A protein surface that mixes exposed hydrocarbon with charges of both signs poses a chemical problem: a binder must cover the nonpolar parts while compensating any polar groups it strips of water. The site on this DUF5615 family PIN-like protein from Bacillaceae was such a surface, built mainly from helices and loops, and the binder was an antibody Fv.

Target sequence: MKVLLDENITPKVIIYLKRLGHDVESIQSYGLQGISDKEVLELAVREERILITQNGKDFIIQVPPTENAMHHNGLVWLKFHVTKANAEILSVKMNHFFAIESSLRNSIWRVKENLGIFYFQKRYPSPPKELSL

Starting Fv: VH: DVQLQESGPSLVKPSQTLSLTCSVTGDSISRAVYSWIRKFPGNRLEYMGYVFFGGGTNYNPSLKSRISITRDTSKNQYYLDLNSVTTEDTATYYCANTVRGYWGQGTLVTVSA VL: DIVLTQSPATLSVTPGNSVSLSCRASQSIEVLLHWYQQKSHESPRLLIKYVEFLESGIPSRFSGSGSGTDFTLSINSVETEDFGMYFCQQSNGRFFTFGGGTKLEIK

A model of the two together, with the target as the first chain:
């Protein structure tokens, strides 16, 4: 999978996902810290990358339903903070998620964590879906 | 294949403006981030600034009062203007997309009275 | 500004021997450290991104390690085409900086 990490996600996720065979870049590696959420999404679309972010509200507003929308390669909204302590397990669970969902094109997923279980919830498009990993 | 080519004067007098052009083929500059980097005598590298796909720029703070990076997407070119140069601005100037590892060949600019 | 200090400034090696080049950051840059090679009269060439990941076409004799403030580029069994300048570069700060470089030369 090709991934773009939003700037507030610990760079350790880059290492863990790259060791698992993914093509991962971050906003920091482009030197683009502080650009608008619209510009982050545009970069992800132009680079054909799934966008992973902790600030999904602002991105959801800018990614309308697929029938009238900019096409994108997937948006993953983490509903928790990624730290050094959870970066590895998140990356392992994300890798499993990518193995199950071979394409995230034009889909928006929320990810929640509770007691070590990760809940991947497709919010868009219909029908909704949930994976517990 | 992506190619970058620097062009401009090789000699500039102190206090003048150094102006360079980067011509890009094989990629659209409106899609990505393109940078200017220079190498001083003595092999020190300095990242000068960049222009990104929305037309915004980010400049090295040490150059911010003197630098301008602009582009012409219809020509697929972007530009460096460095005002009020001194002999300390003598360097080889590169245009680059550092994330994807694309660099021009570099152009030596000498600032000399 | 994040300062990257490379050592040694010059490293003389006989081809076939192995070497390690050091890069030290003035503050933690986590894993946002990259390595470039530059040969005489050539443009910089990206070797390694994010400490340890070789770019396409880079020989496996190159490797990288480290985190935080201390980083190492290793070349196992140096070949004649490896001589030149090596720079580290960080992307953790608001603005990119490069190390002063290590010159790898024939002994």
């Amino acid at each position: 999978m090709k991934v773009l990490l939003d700037e507030n996600i610990t760079p350790k996720v880059i290492i863990y996902l790259k060791r698992l065979g993914h093509d991962v870049e971050s906003i920091q590696s482009y030197g683009l810290q502080g650009i608008s959420d619209k510009e982050v999404l545009e970069l992800a679309v132009r680079e054909e990358r799934i966008l992973i972010t902790q600030n999904g509200k602002d991105f959801i507003i800018q990614v309308p339903p697929t029938e009238n929308a900019m096409h994108h390669n997937g948006l993953v909204w983490l509903k928790f903070h990624v730290t050094k302590a959870n970066a590895e397990i998140l990356s392992v669970k994300m890798n499993h998620f990518f193995a199950i969902e071979s394409s995230l094109r034009n889909s928006i997923w929320r990810v929640k964590e509770n007691l070590g279980i990760f809940y991947f919830q497709k919010r868009y498009p219909s029908p909704p879906k949930e994976l517990s990993l | 294949d992506v190619q970058l080519q620097e062009s401009g004067p090789s000699l500039v007098k102190p206090s003048q403006t150094l102006s360079l052009t980067c011509s890009v083929t094989g990629d659209s500059i409106s899609r990505a981030v393109y940078s200017w980097i220079r190498k001083f005598p003595g092999n020190r590298l300095e990242y000068m600034g960049y222009v990104f796909f929305g037309g915004g720029t980010n400049y090295n703070p040490s150059l911010k009062s003197r630098i301008s990076i602009t582009r012409d997407t219809s020509k697929n070119q972007y530009y460096l203007d460095l005002n009020s140069v001194t002999t300390e601005d003598t360097a080889t100037y590169y245009c680059a997309n550092t994330v994807r590892g694309y660099w021009g060949q570099g152009t030596l600019v000498t600032v000399s009275a | 500004d994040i300062v990257l200090t490379q050592s040694p400034a010059t490293l003389s090696v006989t081809p076939g021997n192995s070497v390690s080049l050091s890069c030290r950051a003035s503050q933690s840059i986590e894993v946002l450290l990259h390595w470039y090679q530059q040969k005489s009269h050539e443009s910089p060439r990206l070797l390694i991104k994010y400490v340890e990941f070789l770019e396409s076409g880079i020989p496996s004799r190159f490797s990288g390690s480290g985190s935080g403030t201390d980083f190492t580029l290793s070349i196992n069994s140096v070949e004649t085409e490896d001589f030149g300048m090596y720079f580290c570069q960080q992307s953790n700060g608001r603005f990119f900086t490069f190390g002063g470089g290590t010159k790898l030369e024939i002994k």

All structures and outcomes were computed, and experiments might show different effects. Binder residues are marked HC (heavy chain) or LC (light chain) and numbered sequentially along each chain; unmarked residues belong to the target. The parent sequence means the best design at the time.

## Mutant 1

Predicted affinity after HC p.Ser30Thr/LC p.Glu30Asp stood above that of the starting sequence. In CDR-H1, serine had only grazed Arg46, whereas threonine made a backbone hydrogen bond to it. In CDR-L1, the shorter acid still lay against Pro11 and gained a salt bridge with Lys12. Either interaction could have helped, and both substitutions were carried forward.

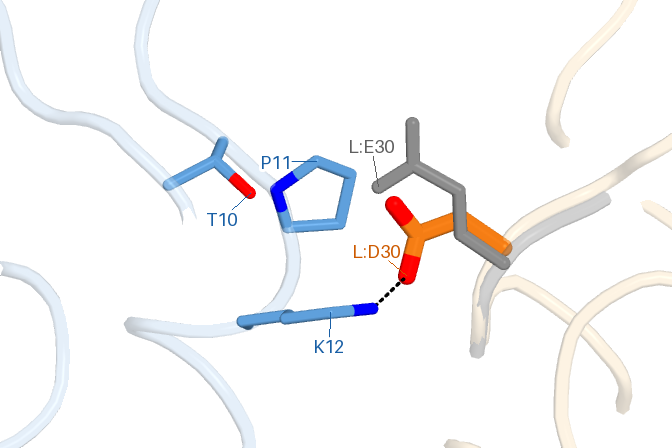
LC p.Glu30Asp beside Pro11 and Lys12, with the old side chain gray, the new one orange and target residues blue. These views use one predicted model apiece and draw its polar contacts as dashes; the text goes by what most predictions agree on, which may be fewer bonds.

## Mutant 2

The LC p.Phe53Met/LC p.Phe96Ile mutant was predicted to be detrimental and was set aside. The CDR-L2 ring had covered Ile15, Lys18 and Arg19, but methionine missed Arg19. In CDR-L3, isoleucine lost the ring's contacts with Tyr30 and Gly31. Reduced packing at either position was a plausible cause.

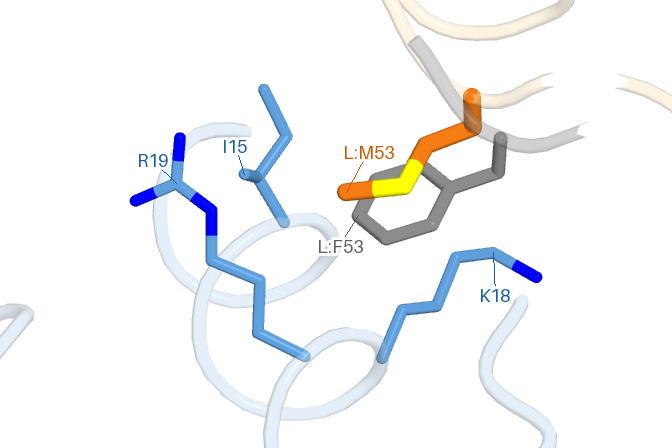
LC p.Phe53Met with Ile15, Lys18 and Arg19.

## Mutant 3

LC p.Gly93Glu/LC p.Phe96Val amounted to a downgrade in modelled binding. CDR-L3 lost the glycine's backbone hydrogen bond to Gln33 and most of the ring's contact with Tyr30 and Gly31. HC hydrogen bonds to Arg46 and Gly31 also disappeared, suggesting a disturbance across the interface.

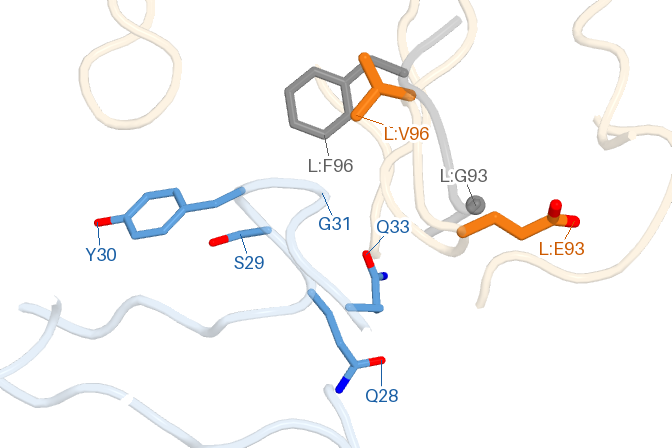
LC p.Gly93Glu/LC p.Phe96Val with Tyr30, Gly31 and Gln33.

## Mutant 4

Adding LC p.Tyr50Arg/LC p.Ser91Asn was expected to make binding far weaker. The CDR-L2 tyrosine had rested against Ile14 and Lys18 while hydrogen bonding to Glu25 and Ser29; the CDR-L3 serine had made only glancing contact. Losing the tyrosine seemed the likelier cause, but the mutant could not be placed reliably on the target.

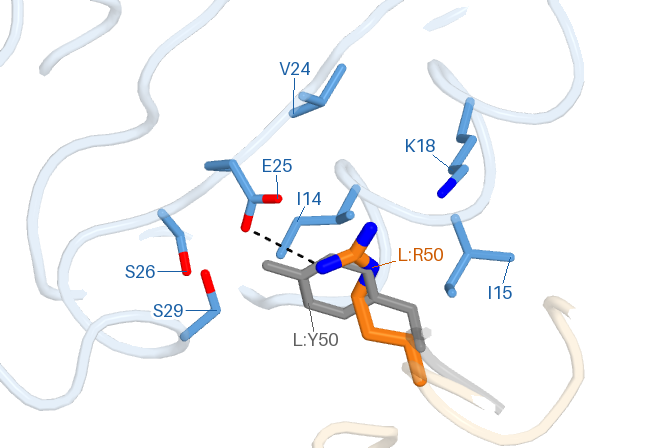
LC p.Tyr50Arg with Ile14, Lys18, Glu25 and Ser29.

## Mutant 5

LC p.Leu32Ile/LC p.Phe53Ala, applied to the parent sequence, yielded a looser predicted binder. Isoleucine preserved the CDR-L1 contacts with Pro11 and Gln28. Alanine, however, lost Ile15 and Arg19 and scarcely reached Lys18, suggesting that this patch, including the hydrocarbon stems of its basic residues, needed a broad covering group.

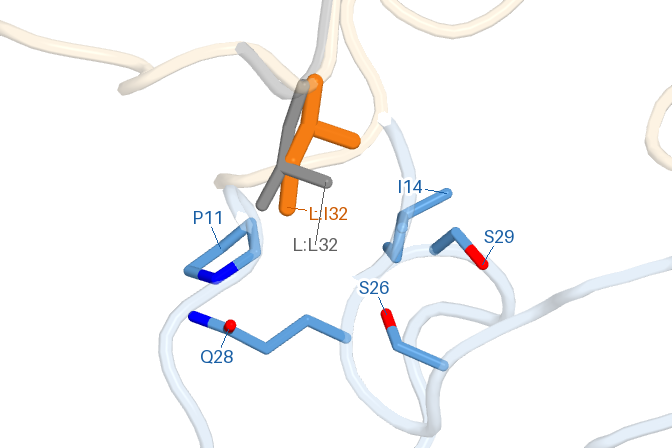
LC p.Leu32Ile with Pro11 and Gln28.

## Mutant 6

Computed affinity after HC p.Val33Thr/LC p.Tyr50Met fell far below that of the parent sequence. The CDR-H1 valine had contacted Tyr30 and Leu32, whereas the more polar threonine only brushed Leu32. Methionine lay against Ile14 and Ile15 but, lacking a hydroxyl, lost the hydrogen bonds to Glu25 and Ser29. Both losses may have contributed.

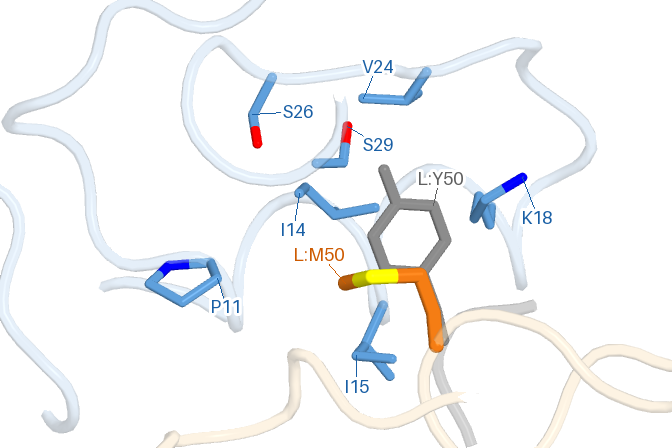
LC p.Tyr50Met with Ile14, Ile15, Lys18 and Ser29.

## Mutant 7

The prediction for LC p.Val31Met/LC p.Gly93Ser was strongly detrimental. In CDR-L1, valine had spanned Pro11 and Ile15, but the longer methionine retained only Ile15. Serine lost the backbone hydrogen bond to Gln33, and HC bonds to Arg46 and Gly31 also vanished. The added bulk may have shifted how the Fv sat.

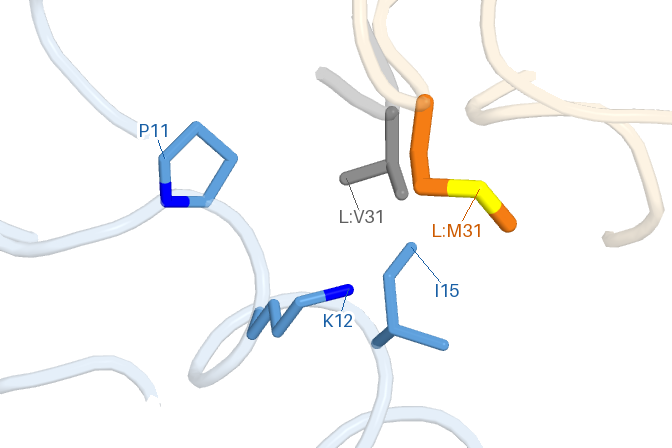
LC p.Val31Met with Pro11, Lys12 and Ile15.

## Mutant 8

HC p.Ala32Trp/LC p.Lys49Val represented a downgrade in predicted binding. Tryptophan in CDR-H1 met the same partners as alanine, Tyr30 and Glu47, while valine removed the framework lysine's salt bridge with Glu25. The lost charge pair offered the simplest explanation, although crowding by tryptophan could not be excluded.

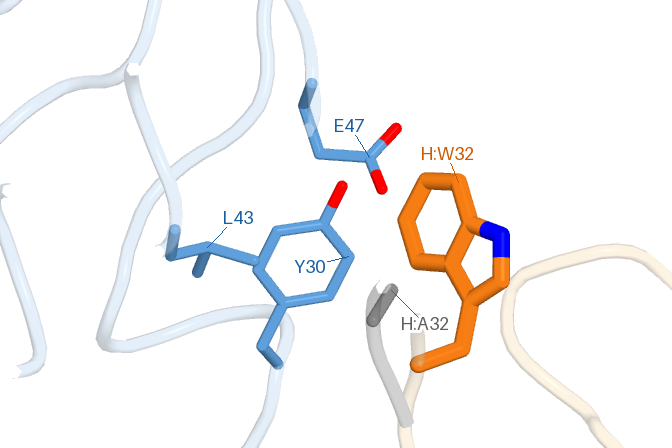
HC p.Ala32Trp with Tyr30, Leu43 and Glu47.

## Mutant 9

Adding HC p.Arg31Tyr/HC p.Val33Ile was expected to leave binding about the same. The CDR-H1 arginine had contacted Glu47 and hydrogen bonded to the Arg46 backbone; tyrosine leaned against Arg46 instead. Isoleucine retained valine's contacts with Tyr30 and Leu32. New hydrogen bonds from LC Asn92 to Gln28 may have offset the losses, and the parent sequence was kept.

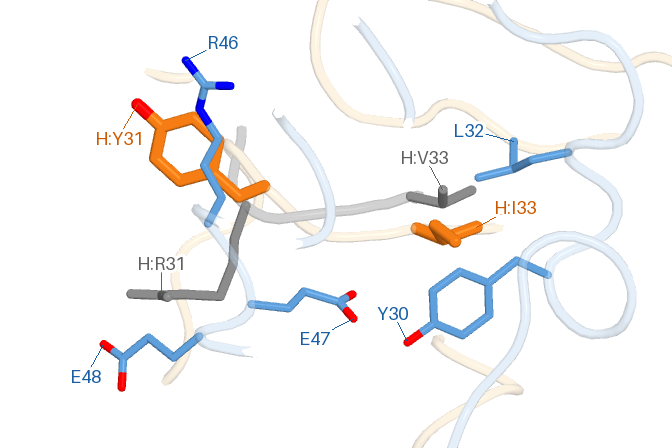
HC p.Arg31Tyr/HC p.Val33Ile with Tyr30, Leu32, Arg46 and Glu47.

## Mutant 10

HC p.Phe53Tyr/LC p.Lys49Ile yielded a far looser predicted binder. The CDR-H2 phenylalanine had nestled among Glu39, Glu42, Leu43 and Arg46, where an added hydroxyl might fit poorly. Isoleucine could not replace lysine's charge opposite Glu25. Without a trustworthy model of the mutant complex, both explanations remained tentative.

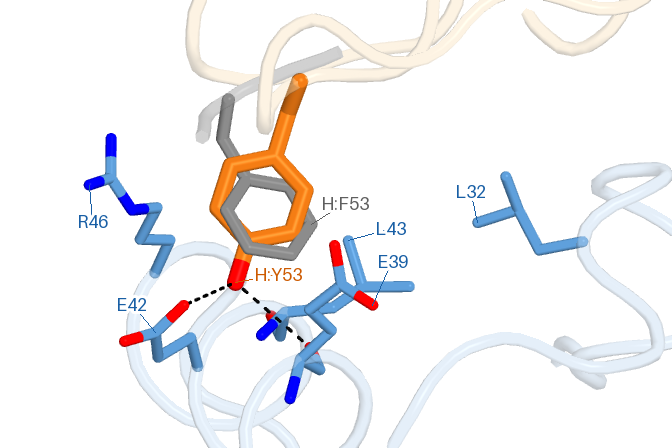
HC p.Phe53Tyr with Glu39, Glu42, Leu43 and Arg46.

## Mutant 11

Predicted affinity after HC p.Phe52His/LC p.Asn92Tyr rose above that of the parent sequence. Histidine in CDR-H2 kept the contact with Leu32 but gave up Glu39. In CDR-L3, tyrosine retained asparagine's backbone hydrogen bond to Gln33 and added one to Gln28, perhaps reflecting a better seated loop. Their effects were not separated, and both substitutions were carried forward.

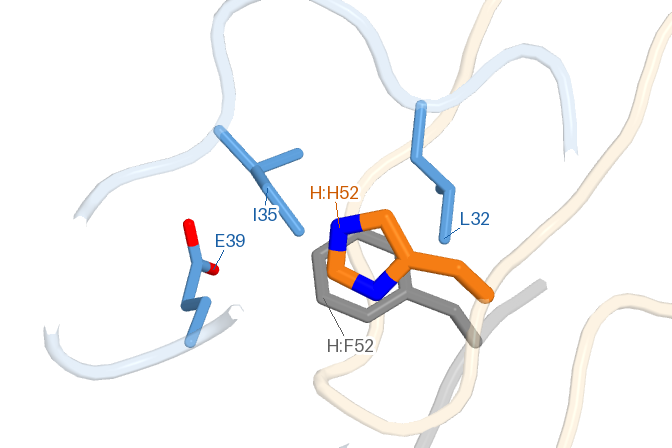
HC p.Phe52His with Leu32, Ile35 and Glu39.

## Mutant 12

The computed verdict on HC p.Tyr50Phe/LC p.Tyr50Lys was detrimental. Phenylalanine in CDR-H2 still covered Gly31 and Leu32 but had no hydroxyl for the Gly31 backbone. Lysine kept contact with Ile14 and Lys18 and formed a salt bridge with Glu25, yet lost Ser29. The new charge pair apparently did not repay the missing tyrosine interactions.

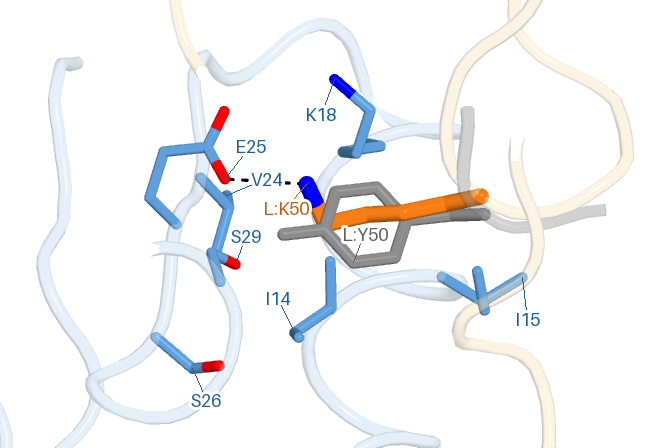
LC p.Tyr50Lys with Ile14, Lys18, Glu25 and Ser29.

## Mutant 13

HC p.Phe53Pro/LC p.Tyr92Ala was a large downgrade in modelled binding. Proline surrendered most of the ring's packing against Glu39, Leu43 and Arg46, and alanine kept the backbone bond to Gln28 but not to Gln33. HC Tyr50 also lost its bond to Gly31, consistent with proline's constrained backbone distorting CDR-H2.

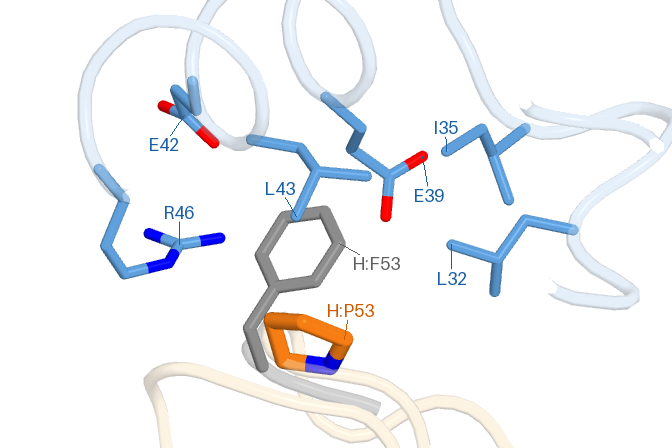
HC p.Phe53Pro with Glu39, Leu43 and Arg46.

## Mutant 14

Adding LC p.Gly93Glu/LC p.Phe96Ala was predicted to make little difference, and neither substitution was kept. Glycine's bond to Gln33 and the ring's packing against Tyr30 and Gly31 were lost, so local contacts did not explain the result. Unlike mutant 3, which had an earlier parent sequence, this mutant retained its HC hydrogen bonds.

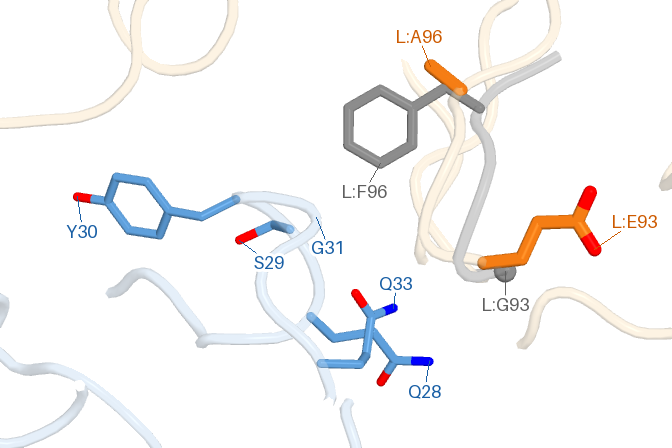
LC p.Gly93Glu/LC p.Phe96Ala with Tyr30, Gly31 and Gln33.

## Mutant 15

HC p.Ala32Ile/LC p.Arg94Lys, applied to the parent sequence, yielded a tighter predicted binder. Alanine had only skimmed Glu47 in this background, whereas isoleucine packed against both Tyr30 and Glu47. HC Phe53 exchanged Arg46 for Leu32 and Ile35, and HC Thr30 gained a hydrogen bond to Arg46. In CDR-L3, lysine lost arginine's bond to the Gln33 backbone. Better nonpolar packing plausibly outweighed that loss, and both substitutions were retained.

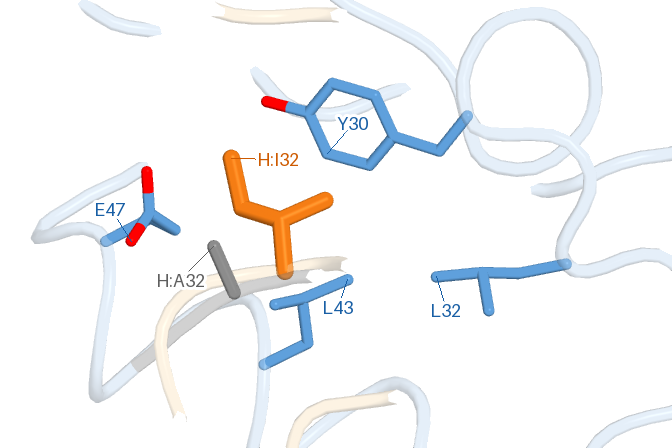
HC p.Ala32Ile with Tyr30, Leu32, Leu43 and Glu47.

## What the predictions favored

The best design combined the substitutions of mutants 1, 11 and 15 and was predicted to bind far better than the starting Fv.

Final Fv: VH: DVQLQESGPSLVKPSQTLSLTCSVTGDSITRIVYSWIRKFPGNRLEYMGYVHFGGGTNYNPSLKSRISITRDTSKNQYYLDLNSVTTEDTATYYCANTVRGYWGQGTLVTVSA VL: DIVLTQSPATLSVTPGNSVSLSCRASQSIDVLLHWYQQKSHESPRLLIKYVEFLESGIPSRFSGSGSGTDFTLSINSVETEDFGMYFCQQSYGKFFTFGGGTKLEIK

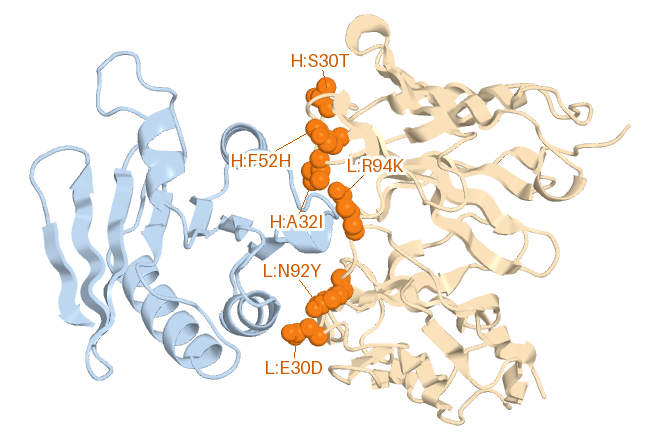
The final complex, with the target pale blue, the binder pale orange and side chains that differ from the start as orange spheres.

Because substitutions came in pairs, preferences at single positions remained inferences. The predictions favored aromatic anchors: LC Tyr50, combining packing with hydrogen bonds to Glu25 and Ser29; LC Phe53 across Ile15, Lys18 and Arg19; HC Phe53 beside Leu43; and HC Tyr50 at the Gly31 backbone. Branched aliphatic residues suited the intervening surfaces, with HC Ile32 and HC Val33 near Tyr30 and Leu32, and LC Val31 on Pro11 and Ile15. Around them, the favored design matched charges, pairing LC Asp30 with Lys12 and LC Lys49 with Glu25, and offered the LC Tyr92 backbone to Gln28 and Gln33.

The changes to avoid, by these predictions, were replacing the anchor rings with small or flexible groups, adding or removing their hydroxyls, and leaving Glu25 without its lysine partner. HC Arg31, LC Gly93 and LC Phe96 were more negotiable, each tolerating replacement in at least one background.